Biochemist: A phenylalanine sits in a loop at this site, with a histidine next door. The target is a DUF2190 domain-containing protein from Actinomycetes, and the binder is a nanobody, numbered sequentially along its chain.

Target: MSNPTFSLGELTRKAGKPVEKFRLVKETEGKIEHAGAEDFPFGVITEAAAPQTGPEDNVLAHGLPEIVRVGTTQRVVNIATDDVITAGAVVYAAADGKVSDQGSIKVGIADRAVKNGLVRVHLFHPSIFAPTAGSPAPTPAEN

Starting nanobody: DVQLVESGGGLVQPGGSLRLSCAASESIEYIDLLAWYRQGPGEQRELVAVITNSGYTAYADSVKGRFTISRDNAKNMVYLLMSNLRPEDTAVYYCNRDYYSPWGQGTQVTVSS

Folding the sequences together gives this model.
């Protein structure tokens, strides 16, 4: 078998809202939710999660953990899309943590065409497009 | 640790060309994304070009059609061929694999008459 993909750069976060697997996420006050088309994503998730708050938690969060691993480094990962995307296309942030072949925030490059509503993406490091105020050296993270 | 050292910058006139080089201290064959960034005076660092281990590329809109990123895994090199240079391309150019990896010194490109 090939070498396993090491989960370097994965962080754990509480879900601030219900989140679905294979979505880009943003961080708000230390919790995650699906990123929108105008968000620089914090990272990507491959497992679903939901908060454990409110009277709806059992209906919405039944069987789901509150804490989920978030991939915050460059990786090859499936991400949900509503679009037809071909291999080699640049992919952009889209609504609801999905990606599109149109947009303003480039998040990766498709490794192959869409299959079953998922596109395999060479995901850019989420901070690659984030501005670095005053040119500070990036802080190393355990990746 | 892979160290990446940038070179090839210089002073050029508008419309000119330069090729930047990025020499890696170790094999780059298994590094998925390699990229060039730049930082102009008083500006934030921005992505210029990226190349995957499969050879797919992406570019900033401001350089698309003028710049070409390439990689030579046998020589452990990444290149940025810059053509039709403009004064707005004046910046320090950096090569990196990972945002959290240490940044090198970069190589200065100055486009001026």
């Amino acid at each position: 078998m090939s070498n396993p993909t090491f989960s370097l750069g994965e962080l754990t976060r509480k879900a601030g809202k219900p989140v679905e697997k294979f979505r880009l996420v943003k961080e708000t006050e230390g919790k995650i939710e699906h990123a929108g088309a105008e968000d620089f994503p914090f990272g990507v998730i491959t497992e679903a999660a939901a908060p454990q708050t409110g009277p709806e938690d059992n209906v919405l969060a039944h069987g789901l953990p509150e804490i989920v691993r978030v991939g915050t480094t460059q990786r090859v990962v499936n991400i949900a899309t509503d679009d037809v995307i071909t291999a080699g296309a640049v992919v952009y942030a889209a609504a609801d943590g999905k990606v599109s072949d149109q947009g303003s925030i480039k998040v990766g490059i498709a490794d192959r065409a869409v299959k079953n509503g998922l596109v395999r993406v060479h995901l850019f490091h989420p901070s690659i497009f984030a501005p670095t105020a005053g040119s500070p050296a990036p802080t190393p993270a355990e990746n | 640790d892979v160290q990446l050292v940038e070179s090839g910058g210089g002073l050029v006139q508008p419309g000119g060309s330069l090729r930047l080089s990025c020499a890696a201290s170790e094999s780059i064959e298994y590094i998925d994304l390699l990229a060039w960034y730049r930082q102009g005076p008083g500006e934030q660092r921005e992505l210029v070009a990226v190349i995957t281990n499969s050879g797919y590329t992406a570019y900033a809109d401001s350089v698309k059609g003028r710049f070409t990123i390439s990689r030579d895994n046998a020589k452990n090199m990444v290149y940025l061929l810059m053509s039709n240079l403009r004064p707005e391309d004046t910046a320090v150019y950096y090569c990196n694999r990972d945002y959290y990896s240490p940044w090198g010194q970069g190589t200065q490109v100055t486009v001026s008459s």

How do they meet?

Structural biologist: That phenylalanine, the target's Phe124, touches the nanobody's Leu33 in CDR1 and Val50 in CDR2. CDR3 lies by the target's His125, and the framework covers its Ile128 and Phe129. All the structures and binding changes here come from a model's predictions and its rating of each interface, not from measurement.

Biochemist: What does V50F do to that contact with the target's Phe124?

Structural biologist: Predicted binding is weaker, and the model cannot place the mutant reliably. The space that holds valine is probably too tight for a ring. The starting design remains the parent, meaning the best design so far.

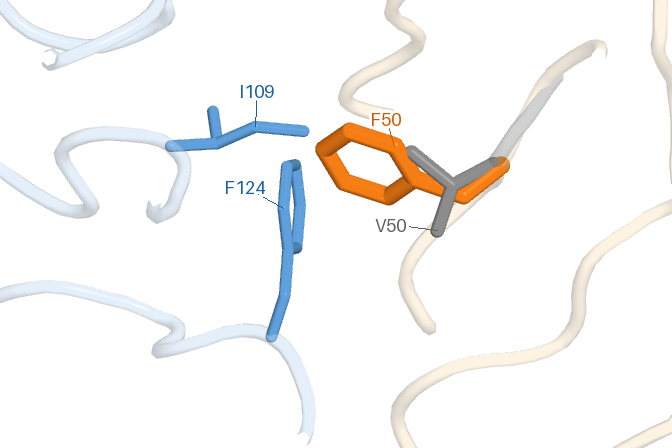
V50F overlaid on the parent's pose, with the old side chain gray, the new one orange, and target residues Ile109 and Phe124 blue. Here and below, any dashes link polar atoms that lie close in one sampled model; the description keeps to bonds found in a majority of the models.

Biochemist: Tyr56 in CDR2 rests on the target's Ala87, Gly88 and Ile109. What if Y56F removes its hydroxyl?

Structural biologist: The score is about level, so the parent stays. The pose shifts, the ring trades the target's Ile109 for Asp111, and framework Asp61 loses its salt bridge to the target's Lys106. The hydroxyl seems dispensable overall.

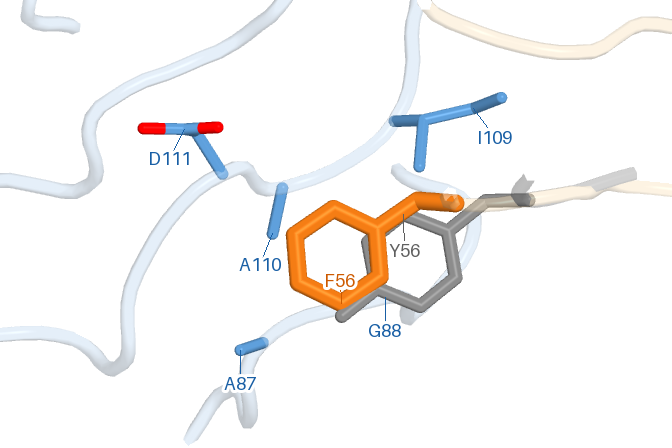
Y56F with target residues Ala87, Gly88, Ile109 and Asp111.

Biochemist: In CDR3, Tyr99 lies against the target's His125 and Pro138. How does Y99K fare?

Structural biologist: It is computed to be unfavorable, and no dependable pose emerges. A flexible, charged lysine may be a poor substitute for the ring's nonpolar surface.

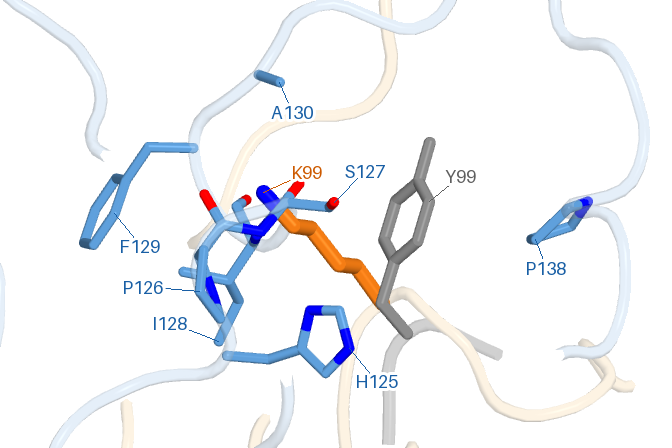
Y99K on the parent's pose, with target residues including His125, Ile128 and Pro138.

Biochemist: And T57I, where the CDR2 threonine only grazes the target's Ile109?

Structural biologist: The predicted effect is negative, with the nanobody's placement uncertain. So slight a contact doesn't explain the loss.

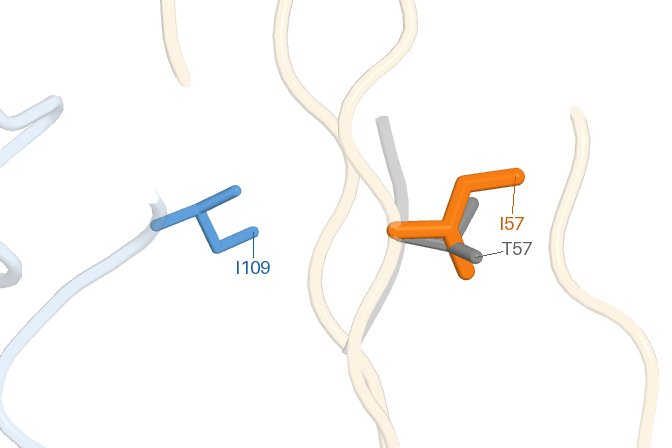
T57I on the parent's pose, near the target's Ile109.

Biochemist: Asp98 in CDR3 just brushes the target's His125. What about D98T?

Structural biologist: That mutant is inferior by the score and lacks a convincing pose. Aspartate might help shape the loop, but the contacts give no clear reason.

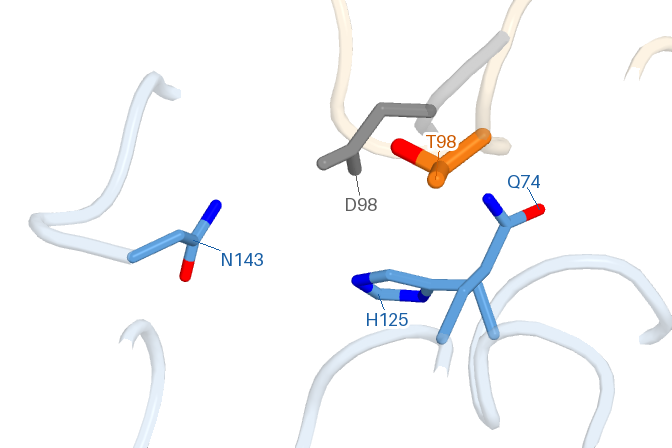
D98T on the parent's pose, with the target's Gln74, His125 and Asn143.

Biochemist: Leu33 in CDR1 touches the target's Gln74 and Phe124. What happens with L33M?

Structural biologist: Predicted binding is stronger, and this mutant becomes the parent. Methionine keeps both contacts and also reaches the target's His122, while the nanobody's Tyr59 gains a backbone hydrogen bond to the target's Lys106. A longer, unbranched nonpolar chain probably adapts better to this surface.

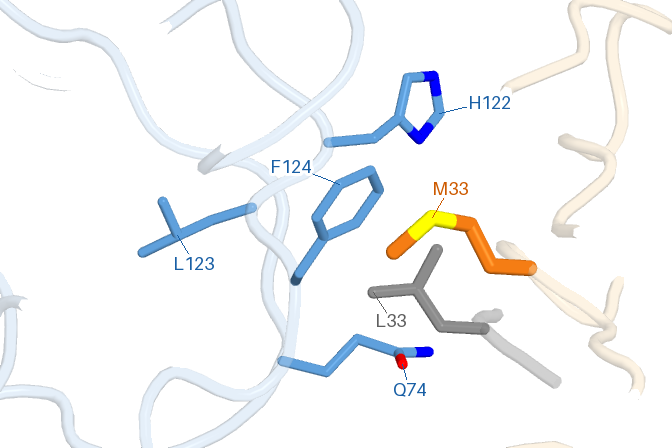
L33M with the target's Gln74, His122, Leu123 and Phe124.

Biochemist: Take N53Y with Y59P, both in CDR2. Asn53 hardly reaches the target's His122, and Tyr59 makes that backbone bond.

Structural biologist: The pair is computed to be strongly unfavorable, leaving no trustworthy pose. Proline restricts the backbone and has no amide hydrogen, so it could disrupt the bond, but either mutation may be responsible.

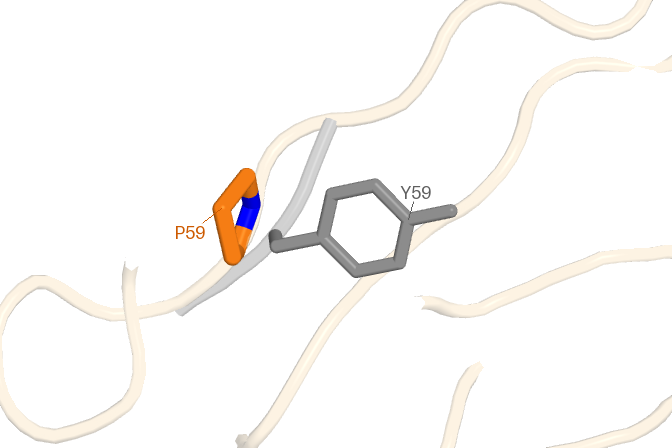
Y59P, with no target residue near enough to be drawn.

Biochemist: Also in CDR2, Thr52 sits against the target's Ile109 and His122, and Ser54 skims its Asp111. What do T52W and S54Y do together?

Structural biologist: Predicted binding is far weaker, and the model finds no reliable arrangement. Large rings may crowd this close-fitting loop, though their effects can't be separated.

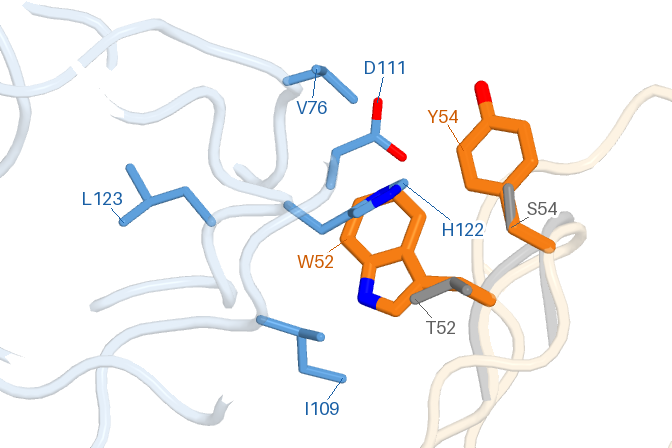
T52W and S54Y on the parent's pose, with target residues including Ile109, Asp111 and His122.

Biochemist: What about T52N alone, at that same contact with the target's Ile109 and His122?

Structural biologist: It is far inferior by the score, again without a credible pose. Asparagine is only a little larger than threonine, so bulk is unlikely to be the whole story. Threonine's branched shape and methyl group may suit the target's isoleucine.

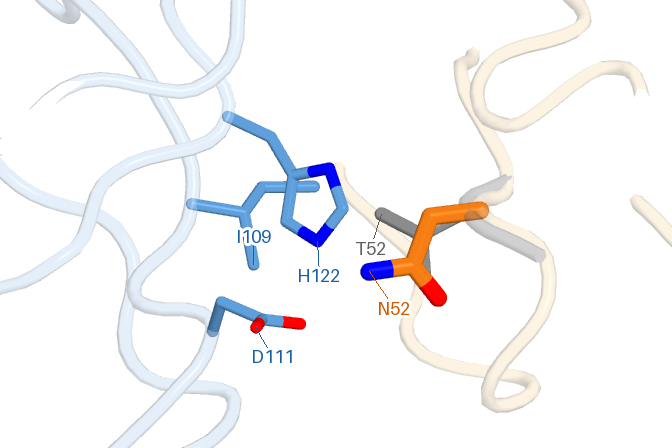
T52N on the parent's pose, with the target's Ile109, Asp111 and His122.

Biochemist: How about V50P with N53D? In CDR2, Val50 contacts the target's Phe124, and Asn53 lightly touches its His122.

Structural biologist: The predicted effect is positive, and both mutations join Met33 in the parent. Pro50 still meets Phe124, but the pose shifts. The nanobody's Asp32 picks up the target's Val76, while its Met33 and Tyr99 lose the target's His122 and Pro138, respectively. Asp53 ends up near the target's Asp111, where like charges should repel. Compact, nonpolar proline may seat well, but the contacts don't settle which mutation helps.

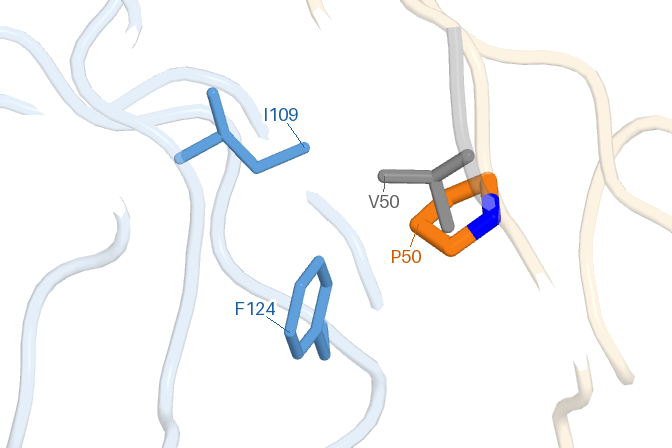
V50P with the target's Ile109 and Phe124.

Biochemist: Tyr100 in CDR3 leans on the target's Thr73 and His125 and hydrogen-bonds to the histidine. What does Y100N change?

Structural biologist: Predicted binding is much the same, and the parent keeps tyrosine. In a shifted pose, asparagine gives up the packing but still hydrogen-bonds to His125, which may be enough here.

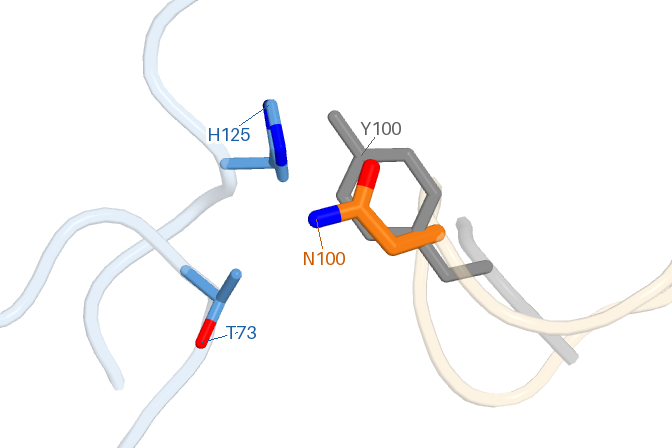
Y100N with the target's Thr73 and His125.

Biochemist: And S54K, where the CDR2 serine makes only glancing contact with the target's Asp111?

Structural biologist: This mutant is superior by the score and takes over as parent. The pose adjusts, and lysine lies along Asp111, forming a salt bridge to its side chain and a hydrogen bond to its backbone. Charge pairing is the likely reason, and lysine may also ease the repulsion from the nanobody's Asp53.

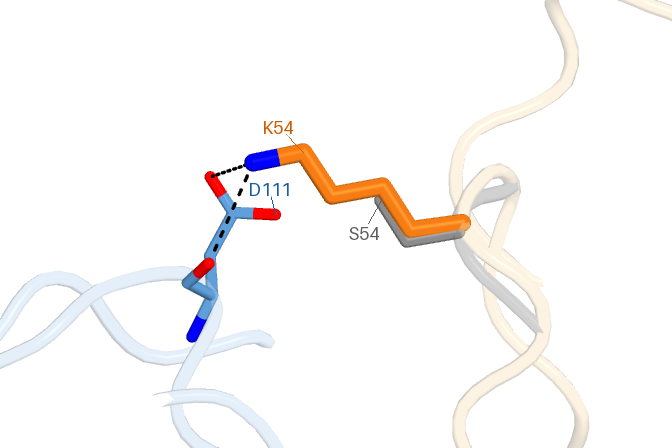
S54K with the target's Asp111.

Biochemist: In CDR3, Tyr99 now touches the target's His125, and Tyr100 its Leu8, Thr73 and His125. What comes of Y99T with Y100P?

Structural biologist: Together they are computed to be unfavorable. Thr99 has no lasting contact, Pro100 keeps only Thr73, and as the pose moves, framework Leu47 loses the target's Phe129. Uncovering His125 is a plausible cause, though neither mutation is isolated.

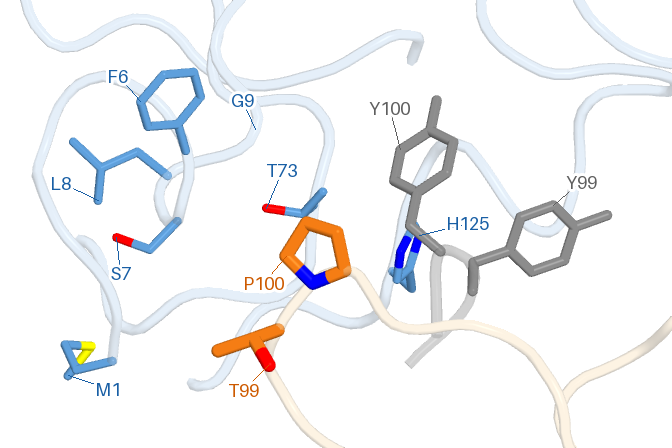
Y99T and Y100P, with target residues including Leu8, Thr73 and His125.

Biochemist: What if P50S replaces the CDR2 proline resting on the target's Phe124?

Structural biologist: The predicted effect is strongly negative, and the complex no longer models convincingly. Serine is probably too small and polar to cover the ring, whereas phenylalanine seems too big.

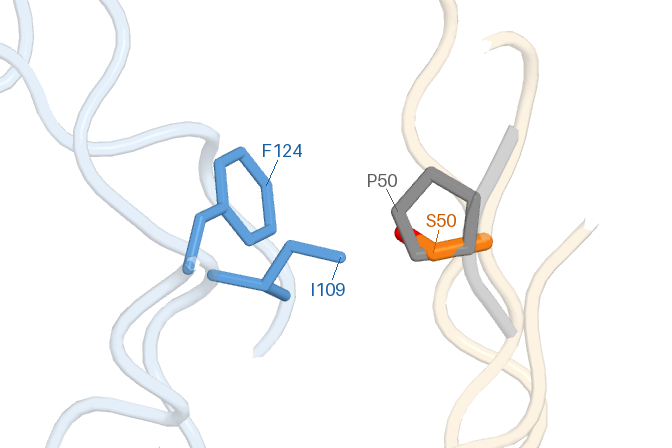
P50S on the parent's pose, with the target's Ile109 and Phe124.

Biochemist: Back at the CDR3 tyrosine on the target's His125, how does Y99L compare?

Structural biologist: It roughly ties by the score, so it isn't carried forward. Leucine contacts the target's His125 and Ile128. Set beside lysine, it suggests that nonpolar surface matters more here than aromaticity.

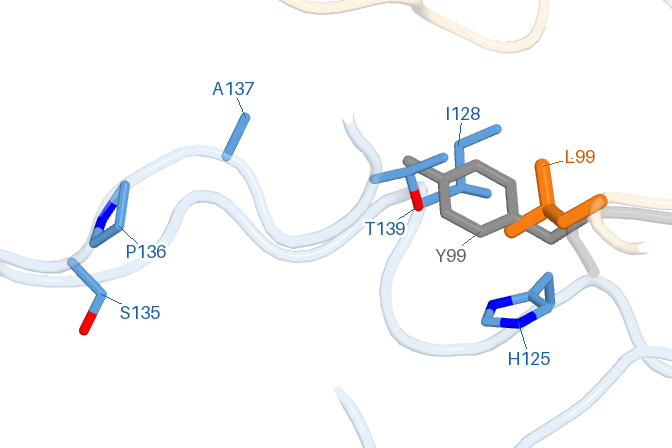
Y99L with target residues including His125 and Ile128.

Biochemist: Consider M33R with T52Y. Met33 in CDR1 meets the target's Gln74 and Phe124, and Thr52 in CDR2 its Ile109 and His122.

Structural biologist: Predicted binding is much weaker, with no pose to rely on. Arginine may bury a charge beside Phe124, and tyrosine may not fit threonine's space. Either could account for it.

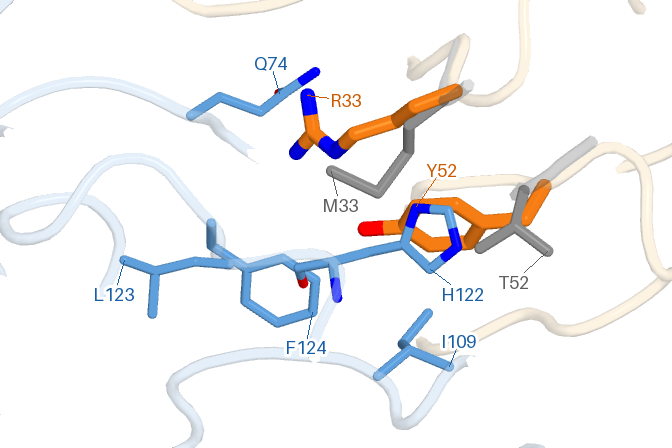
M33R and T52Y on the parent's pose, with target residues including Gln74, Ile109, His122 and Phe124.

Biochemist: Which design comes out best overall?

Structural biologist: The one carrying L33M, V50P, N53D and S54K. Its predicted binding is far stronger than the starting nanobody's, although confidence in the interface is only moderate.

Its sequence: DVQLVESGGGLVQPGGSLRLSCAASESIEYIDMLAWYRQGPGEQRELVAPITDKGYTAYADSVKGRFTISRDNAKNMVYLLMSNLRPEDTAVYYCNRDYYSPWGQGTQVTVSS

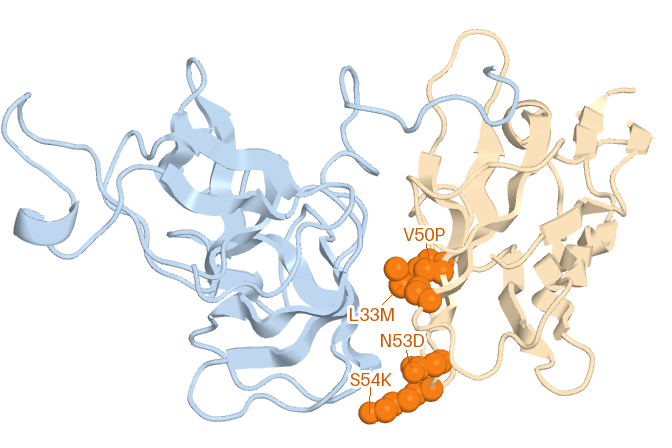
The whole final complex, target pale blue and nanobody pale orange, with side chains that differ from the start as orange spheres.

Biochemist: So what does this target want from a binder?

Structural biologist: The predictions favor closely fitted nonpolar side chains around the target's Phe124: flexible methionine at nanobody position 33 and something compact, like proline, at 50. They favor threonine at 52 against the target's Ile109 and His122, and lysine at 54 opposite its Asp111. The value of the nanobody's Asp53 on its own is unknown.

There is more latitude elsewhere on the nanobody: tyrosine or phenylalanine at 56, tyrosine or leucine at 99, and tyrosine or asparagine at 100, with those CDR3 options all engaging the target's His125. Framework Tyr37, Leu47 and Asp61 extend the modelled interface, though no mutant tests them.

The predictions argue against a large ring or a small polar residue at 50, lysine at 99, isoleucine at 57 and threonine at 98, and against replacing Thr52 or giving up both CDR3 contacts with the target's His125.